A surface rich in lysine and arginine poses an awkward chemical problem. Its long, charged side chains are mobile and well served by water, and a binder has to make up for any water it displaces while also fitting the nonpolar groups and exposed backbone between them. The site here was such a surface, on the SsrA-binding protein from the Parcubacteria group, and the sequence used may represent one domain of that protein.

Target sequence: MKPIENKYVRSSYDLLDCFEAGLVLHGAEVKSIKKGAVHLKAAYVILENNQLWLKNTHIAPYQRNNQPHYDPERPRKLLLRRTEINSIIGKLHNAGLTLIPKKVYSKRGLIKVEICLGRGLKKYDKRAKLKKRDLDRETARELKQKR

Starting design, a helical minibinder of 78 residues: GESPQEAEAKIARQAALRYELVDLMDQYEAAGDDAAKRQEIKNKGLAVAKQINEVEVKDEYAIEEKQEVLDDFERVTQ

A model of the two together, with the target as the first chain:
């Protein structure tokens, strides 16, 4: 499958450390994700009972008739090494950071998510970042047109 | 039979074991030509594979995911 990126994360956050995590999924959810039926726009990660949970991720039902009680926005547990979880707990406690999913991808048939610590951007900083992105895209277009 | 909580716990346990096996496959490939290290990692993977088979899941898609990771482990380690 192609990686599914949260394209809003770069415009909303300064990203710091990133970690590769597994997801506890139902098999039907894996099928939906592999078809691209997943939305990350408002997704975030929380710490609850010393475990990390992916929230506000919409995974469409696969073959709805087989899943009459399925909640597409159910919280999903993340799987990380204990040392990584402990490191994240310490950073979240002291720094006012947020965990955000940056992308979802497949590795050896298993669904992985890259989660990153991030600090929210102020409105003014977002504007400067978007202006630079537009400038870079215009420059790239001009270079291609010369050929 | 099985309560919804018991079914969810089994799915979660099998998922954790599958991720451990994938991590072991990565370690196996990273060991390169170190035959002793490869054999040690393979033995750990075989124990994890046994535990994966011991978790009884009824969800058809979870069964497919189990078989896929076990087939990959066999292919990677011969």
């Amino acid at each position: 499958m192609k990686p599914i990126e949260n394209k809003y994360v770069r415009s909303s956050y300064d990203l710091l450390d990133c970690f590769e995590a597994g997801l506890v999924l139902h098999g039907a959810e894996v099928k939906s994700i592999k078809k691209g039926a997943v939305h990350l726009k408002a997704a975030y990660v929380i710490l609850e009972n010393n475990q990390l949970w992916l929230k506000n991720t919409h995974i469409a039902p696969y073959q709805r008739n087989n899943q009459p009680h399925y909640d597409p926005e159910r919280p999903r547990k993340l799987l990380l090494r204990r040392t990584e979880i402990n490191s994240i707990i310490g950073k979240l406690h002291n720094a006012g950071l947020t965990l955000i999913p940056k992308k979802v991808y497949s590795k050896r048939g298993l669904i992985k998510v890259e989660i990153c610590l991030g600090r929210g951007l102020k409105k003014y900083d977002k504007r400067a970042k978007l202006k630079k992105r537009d400038l870079d895209r215009e420059t790239a277009r001009e270079l291609k047109q010369k050929r | 039979g099985e309560s919804p909580q018991e079914a969810e716990a089994k799915i979660a346990r099998q998922a954790a074991l599958r991720y451990e096996l994938v991590d072991l496959m990565d370690q196996y490939e990273a060991a390169g030509d170190d035959a002793a290290k490869r054999q040690e990692i393979k033995n750990k993977g075989l124990a994890v594979a046994k535990q994966i088979n011991e978790v009884e899941v009824k969800d058809e898609y979870a069964i497919e995911e189990k078989q896929e990771v076990l087939d990959d482990f066999e292919r990677v380690t011969q």

Every structure and every change in binding described here was computed, and none was measured.

The starting design met the target with its first and third helices. On the first, Glu8 and Ile11 lay by the target's His26, Tyr19 reached across the target's strands, and Asp23, Asp26 and Glu29 faced Arg81, Lys107 and Arg108 of the target. On the third, Tyr61, Glu64 and Glu65 met the target's helical stretch from Gly27 to Lys31. Each variant carried one substitution and was compared with the baseline, meaning the best design up to that point.

Following the substitution of Gln5 to Glu, the modelled complex was about as stable as before. Neither side chain, near the beginning of the binder's first helix, made lasting contact with the target. An added negative charge at that distance seemed to count for little, and the baseline was unchanged.

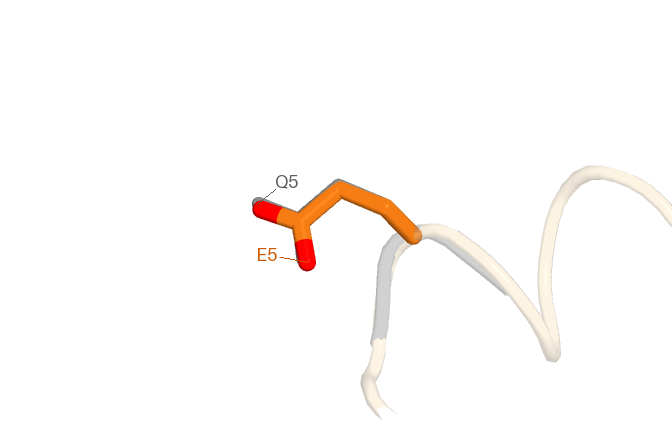
Gln5 to Glu, with the old binder laid onto the new pose and no target residue near enough to draw; in the close-ups, the old side chain is gray, the new one orange and target residues blue. The close-ups each come from a single predicted structure, whose polar contacts are dashed; the description keeps to bonds found in a majority of the models.

According to the prediction, the Tyr61 to Lys variant bound far worse than the baseline. From the third helix, the tyrosine had rested against the target's Gly27, Ala28, Lys31 and Tyr62 and hydrogen-bonded to its Gln63. The lysine variant could not be placed reliably on the target. Losing a broad ring and bringing a positive charge near the target's Lys31 may both have hurt, and the tyrosine stayed.

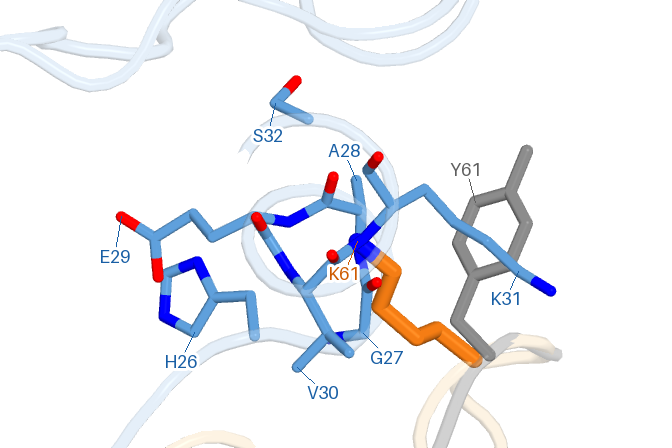
Tyr61 to Lys, laid onto the earlier pose, beside target residues His26 through Ser32.

In this model, Glu8 to Asn appeared to leave the binder worse at binding. The glutamate, on the first helix, had formed a hydrogen bond with the target's His26 and a salt bridge with its Arg74. Asparagine can form hydrogen bonds but is neutral, so the missing charge was a plausible cause, although the variant's position on the target was too uncertain to confirm it. Glu8 was retained.

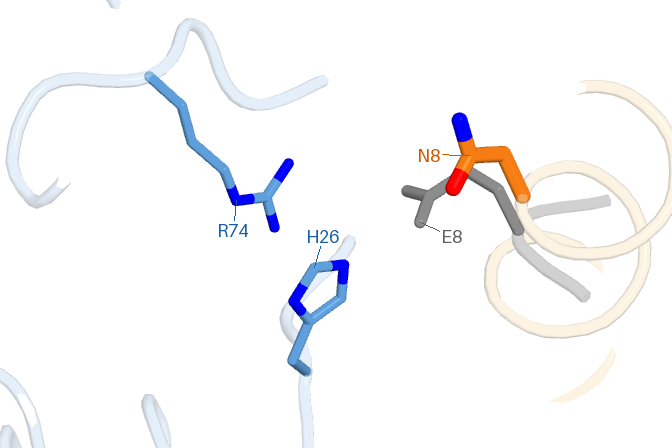
Glu8 to Asn, with the target's His26 and Arg74.

After Tyr19 to Ile, the complex was predicted to be less stable. This first-helix tyrosine had lain against Gly22, Leu79, Leu110 and Lys112 on the target's strands while hydrogen-bonding to the backbone of Leu23 and Ile111. Isoleucine is nonpolar too, but lacks the ring's reach and the hydroxyl, which probably explained the loss. No dependable arrangement emerged for the variant, and it was set aside.

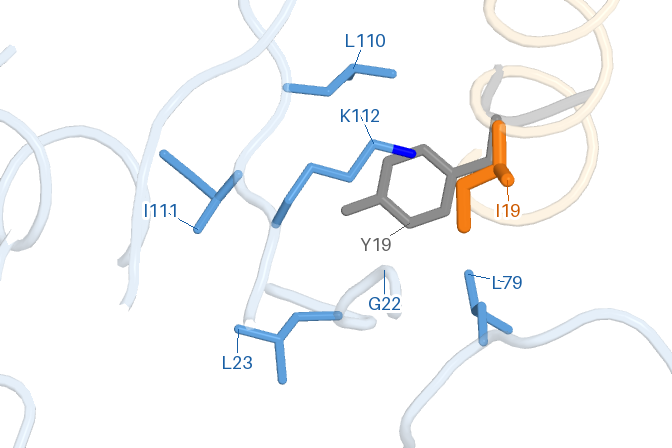
Tyr19 to Ile, laid onto the earlier pose, among the target's Gly22, Leu23, Leu79, Leu110, Ile111 and Lys112.

The prediction had the Asp59 to Phe variant binding far worse than the baseline. The aspartate, in the loop before the third helix, had only grazed the target's Gly27, and the variant gave no trustworthy complex. So faint a contact did not explain so large a loss. A bulky ring may have crowded the approach or disturbed the binder's own loop, and Asp59 was kept.

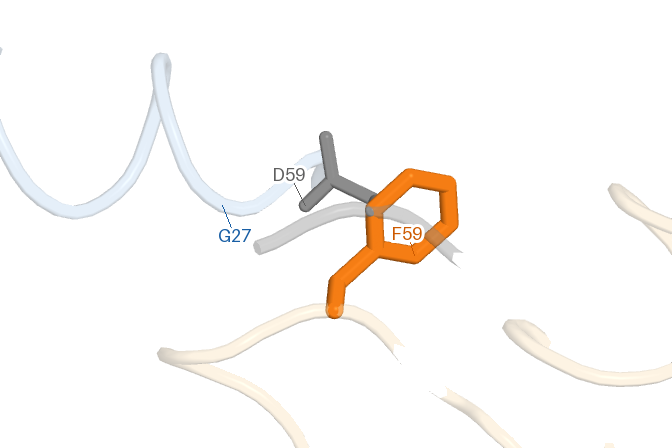
Asp59 to Phe, with the target's Gly27.

Arg18 to Ala appeared, in the model, to make the binder better at binding. Both residues touched the target's Leu110 from the first helix, so no new contact accounted for the gain. The arginine had formed no salt bridge with the target, and removing it may have relieved repulsion from a positively charged surface or the cost of confining a long side chain. This variant became the baseline.

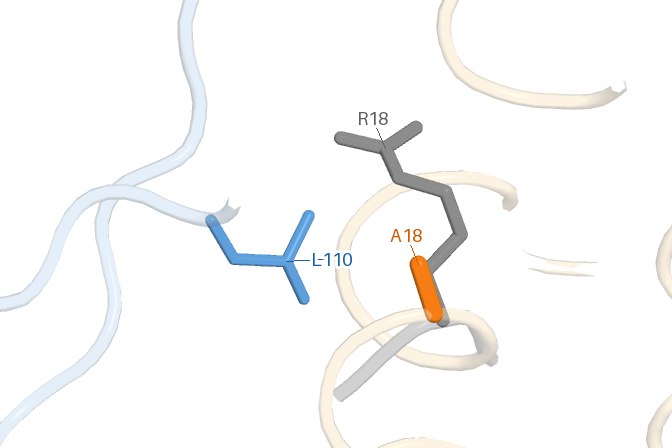
Arg18 to Ala, with the target's Leu110.

Following Asp26 to Ile, the computed complex was far less stable. The aspartate, farther along the first helix, had formed salt bridges with the target's Lys107 and Arg108. Isoleucine could offer nothing comparable to those charged groups, and the variant settled into no convincing position. The aspartate's particular pairing with them was probably what was missed, and it stayed.

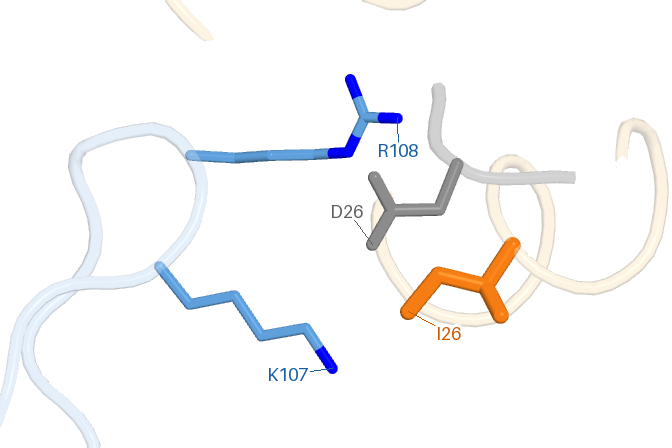
Asp26 to Ile, with the target's Lys107 and Arg108.

According to the prediction, the Glu8 to Asp variant bound about as well as the baseline. The shorter acid kept the hydrogen bond to the target's His26 and lay against that residue, but the salt bridge to Arg74 disappeared, as did a contact between the binder's Ala12 and the target's Val24. Set beside the asparagine result, this suggested that negative charge mattered more here than the specific bridge. With nothing gained, Glu8 remained.

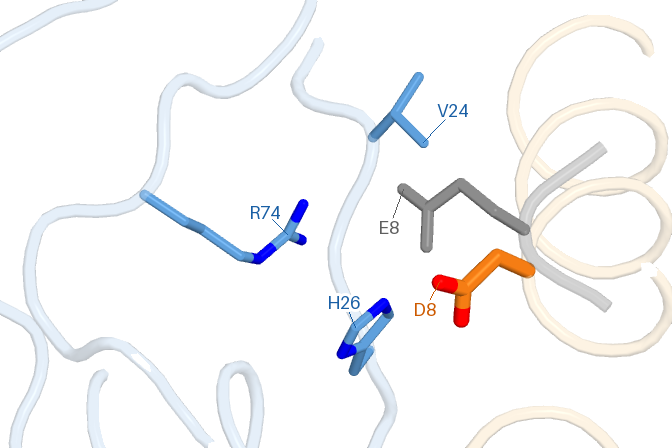
Glu8 to Asp, with the target's Val24, His26 and Arg74.

In this model, Ala12 to Glu left the binder far better at binding. The alanine, on the first helix, had touched only the target's Val24. Glutamate preserved that contact, extended alongside the target's Lys77 and formed a salt bridge with it. Its methylene groups apparently served the nonpolar neighbour while its carboxylate reached a charge that alanine had left unused. Glu12 joined Ala18 in the baseline.

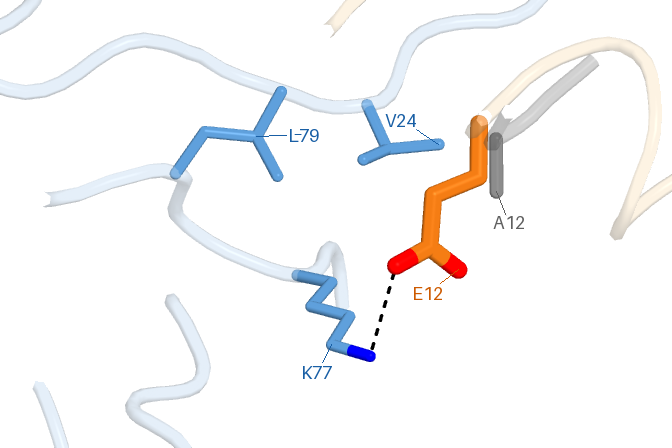
Ala12 to Glu, with the target's Val24, Lys77 and Leu79.

With Glu12 to Phe, the predicted complex became far less stable. The ring still touched the target's Val24, but all contact with Lys77 was lost and the binder shifted. The binder's Tyr19 picked up the target's Leu80 while losing Leu110 and its backbone hydrogen bonds to Leu23 and Ile111. The substitution therefore seemed to cost both the local charge pair and the seating of a residue about two turns away. Glu12 was kept.

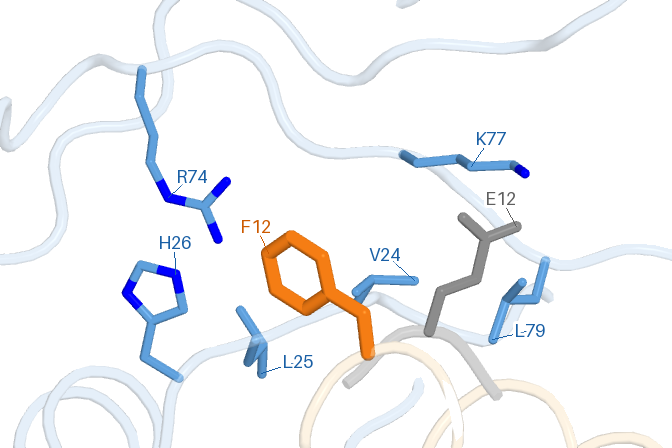
Glu12 to Phe, with target residues including Val24, Lys77 and Leu79.

The Ala62 to Leu variant was predicted to bind far better than the baseline. On the binder's third helix, alanine had scarcely reached the target's Gly27, whereas leucine fitted against both His26 and Gly27. Elsewhere, the binder's Asp59 gained a hydrogen bond to the Gly27 backbone and its Val69 met the target's Leu110, while its Glu65 left the target's Val30. Leucine probably filled a gap and helped the whole helix settle, and it was carried forward.

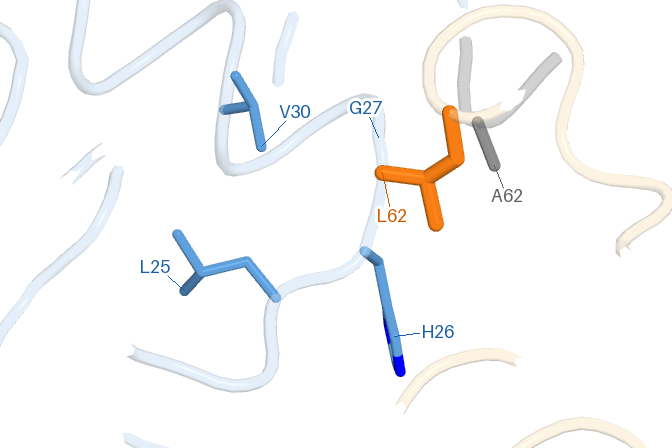
Ala62 to Leu, with the target's Leu25, His26, Gly27 and Val30.

In the model, Glu29 to Asp appeared to leave binding neither better nor worse. Either acid, late in the first helix, formed a salt bridge with the target's Arg108. The flexible arginine could presumably accommodate the difference in length, and the baseline kept Glu29.

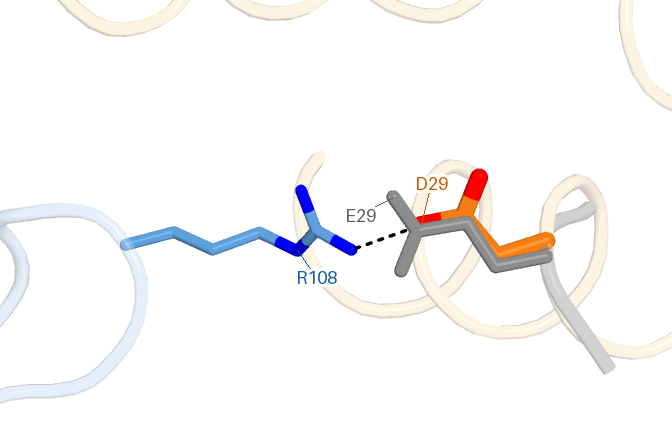
Glu29 to Asp, with the target's Arg108.

Following Glu65 to Tyr, the modelled complex was far less stable. In the baseline this third-helix glutamate now lay against the target's Leu110, without a salt bridge. That contact alone did not explain the result, and the variant's placement was too doubtful to help. The ring may have been too large, or the negative charge may have been useful near the target's basic residues. Glu65 stayed.

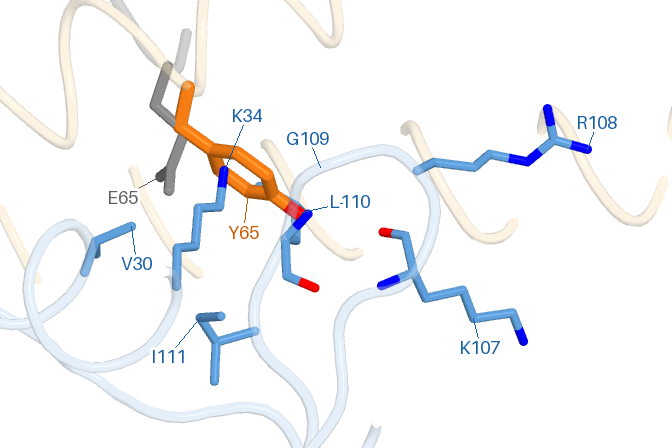
Glu65 to Tyr, laid onto the earlier pose, with the target's Val30, Lys34 and Lys107 through Ile111.

According to the prediction, the Ala18 to Ser variant bound much as the baseline did. Serine touched the target's Leu110 just as alanine had. Its tolerance fitted the idea that the earlier gain came from removing arginine, with either small, neutral residue able to serve. Ala18 was left in place.

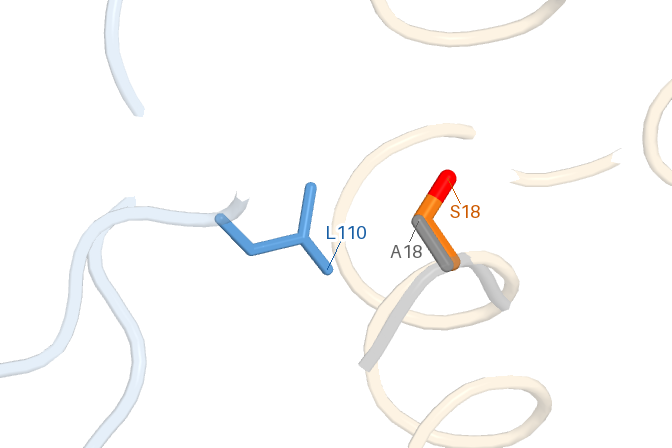
Ala18 to Ser, with the target's Leu110.

In this model, Gln27 to Arg made no appreciable difference to binding. The first-helix glutamine had only brushed the target's Arg81, and the new arginine made no persistent contact with the target. A positive charge seemed tolerable where it could stay clear of the surface, but it brought no benefit and was not adopted.

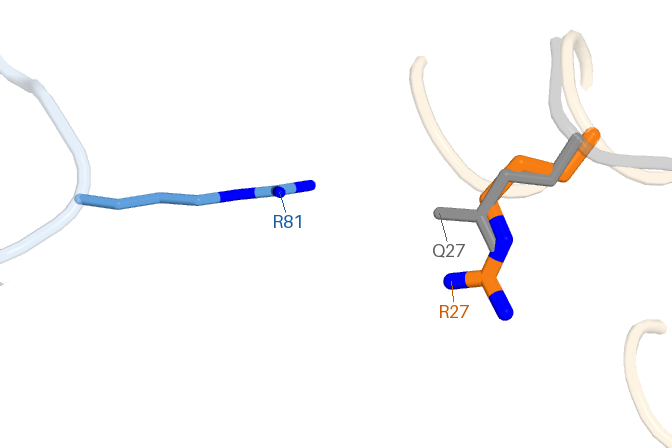
Gln27 to Arg, with the target's Arg81.

After Asp26 to Trp, the complex was computed to be less stable. The salt bridges to the target's Lys107 and Arg108 were gone, and the indole made only glancing contact with Arg108. Aromatic rings can stack favorably against arginine, but this one apparently gained too little to replace the aspartate's pairing. The baseline kept Asp26.

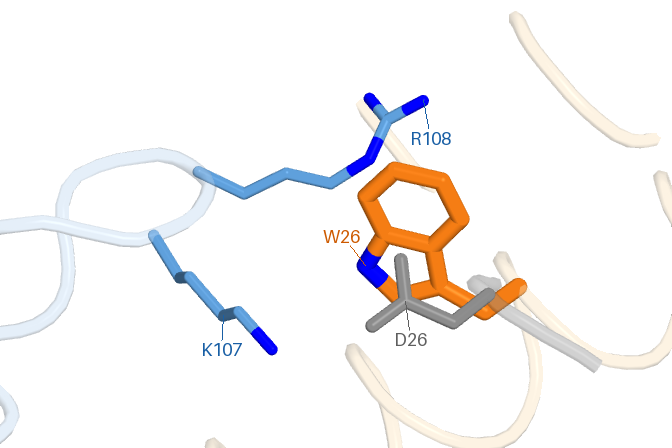
Asp26 to Trp, with the target's Lys107 and Arg108.

By the prediction, the Leu62 to Tyr variant bound worse than the baseline. Tyrosine exchanged leucine's contacts with the target's His26 and Gly27 for contact with Leu25 and a hydrogen bond to its backbone. The binder's Tyr61 gained the target's Val30 but lost Ala28, while the binder's Glu8 lost its hydrogen bond to His26 and its Ala18 parted from Leu110. The larger ring seemed to win its new bond at the expense of the surrounding fit, so leucine stayed.

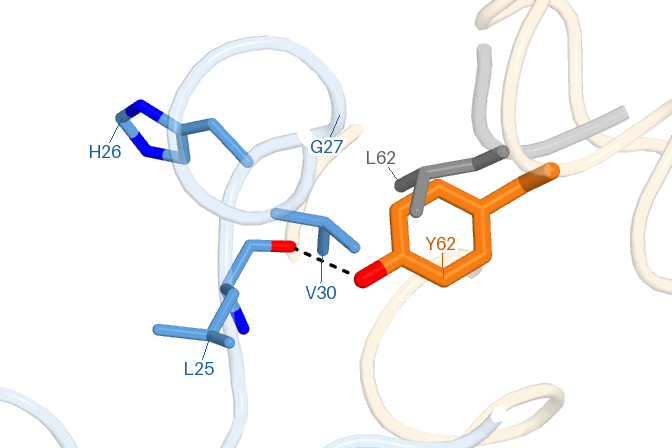
Leu62 to Tyr, with the target's Leu25, His26, Gly27 and Val30.

Leu62 to Thr appeared, in this model, to leave the binder far worse at binding. No reliable complex was found to show what replaced leucine's contacts with the target's His26 and Gly27. Threonine is shorter, more polar and less suited to a helix. Together with alanine and tyrosine, it suggested a space best filled by a medium-sized nonpolar side chain, and Leu62 was retained.

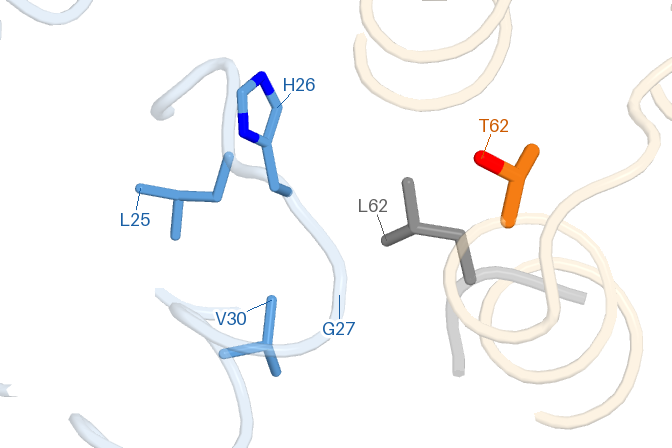
Leu62 to Thr, laid onto the earlier pose, with the target's Leu25, His26, Gly27 and Val30.

Following Asp26 to Glu, the predicted complex was far less stable. Glutamate kept the charge and the salt bridge to the target's Lys107, but lost the bridge to Arg108. An extra methylene apparently put the carboxylate out of position to serve both, although the contacts did not explain why this cost more than tryptophan had. Asp26 remained.

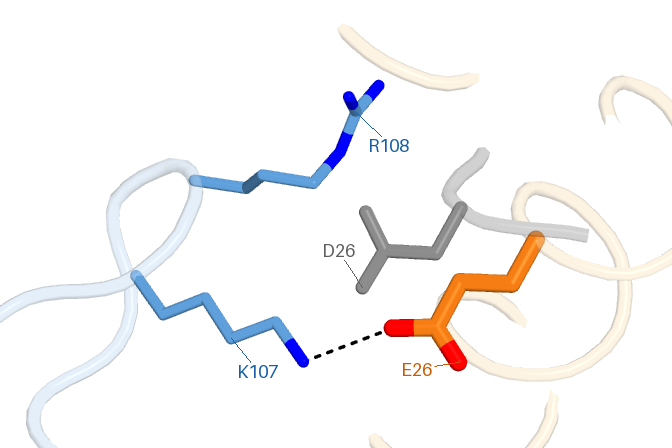
Asp26 to Glu, with the target's Lys107 and Arg108.

The best design overall combined Ala12 to Glu, Arg18 to Ala and Ala62 to Leu. It was predicted to bind far better than the starting design, and its interface was modelled with confidence.

Final design: GESPQEAEAKIERQAALAYELVDLMDQYEAAGDDAAKRQEIKNKGLAVAKQINEVEVKDEYLIEEKQEVLDDFERVTQ

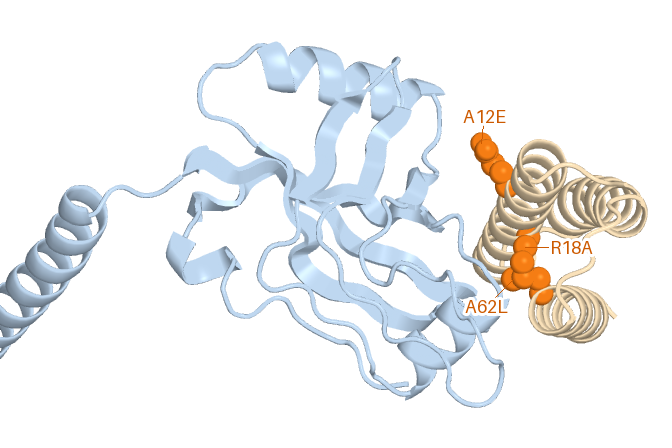
The whole final complex, with the target in pale blue, the binder in pale orange and the side chains that differ from the start as orange spheres.

For this target, the predictions favored well-placed acids around a few closely fitted aromatic and nonpolar side chains. On the binder's first helix, they favored tyrosine at position 19 against the target's strands and backbone, glutamate at 12 beside the target's Val24 and Lys77, and specifically aspartate at 26 for its Lys107 and Arg108. Either acid served at binder positions 8 and 29, and a small, neutral residue suited 18. The binder's Val22, Asp23, Met25, Glu64 and Val69 also contacted the target but were never varied.

In and just before the binder's third helix, the predictions favored tyrosine at 61 and leucine at 62 against the target surface around Gly27, with Asp59 and Glu65 preserved. They argued against positive charge at 18 and 61, against aromatic bulk at 12, 26, 59, 62 and 65, and against smaller residues at 19 and 62. The substitutions tried at the peripheral positions 5 and 27 made little predicted difference, whereas at 26 even the right charge on a slightly longer side chain was a poor replacement.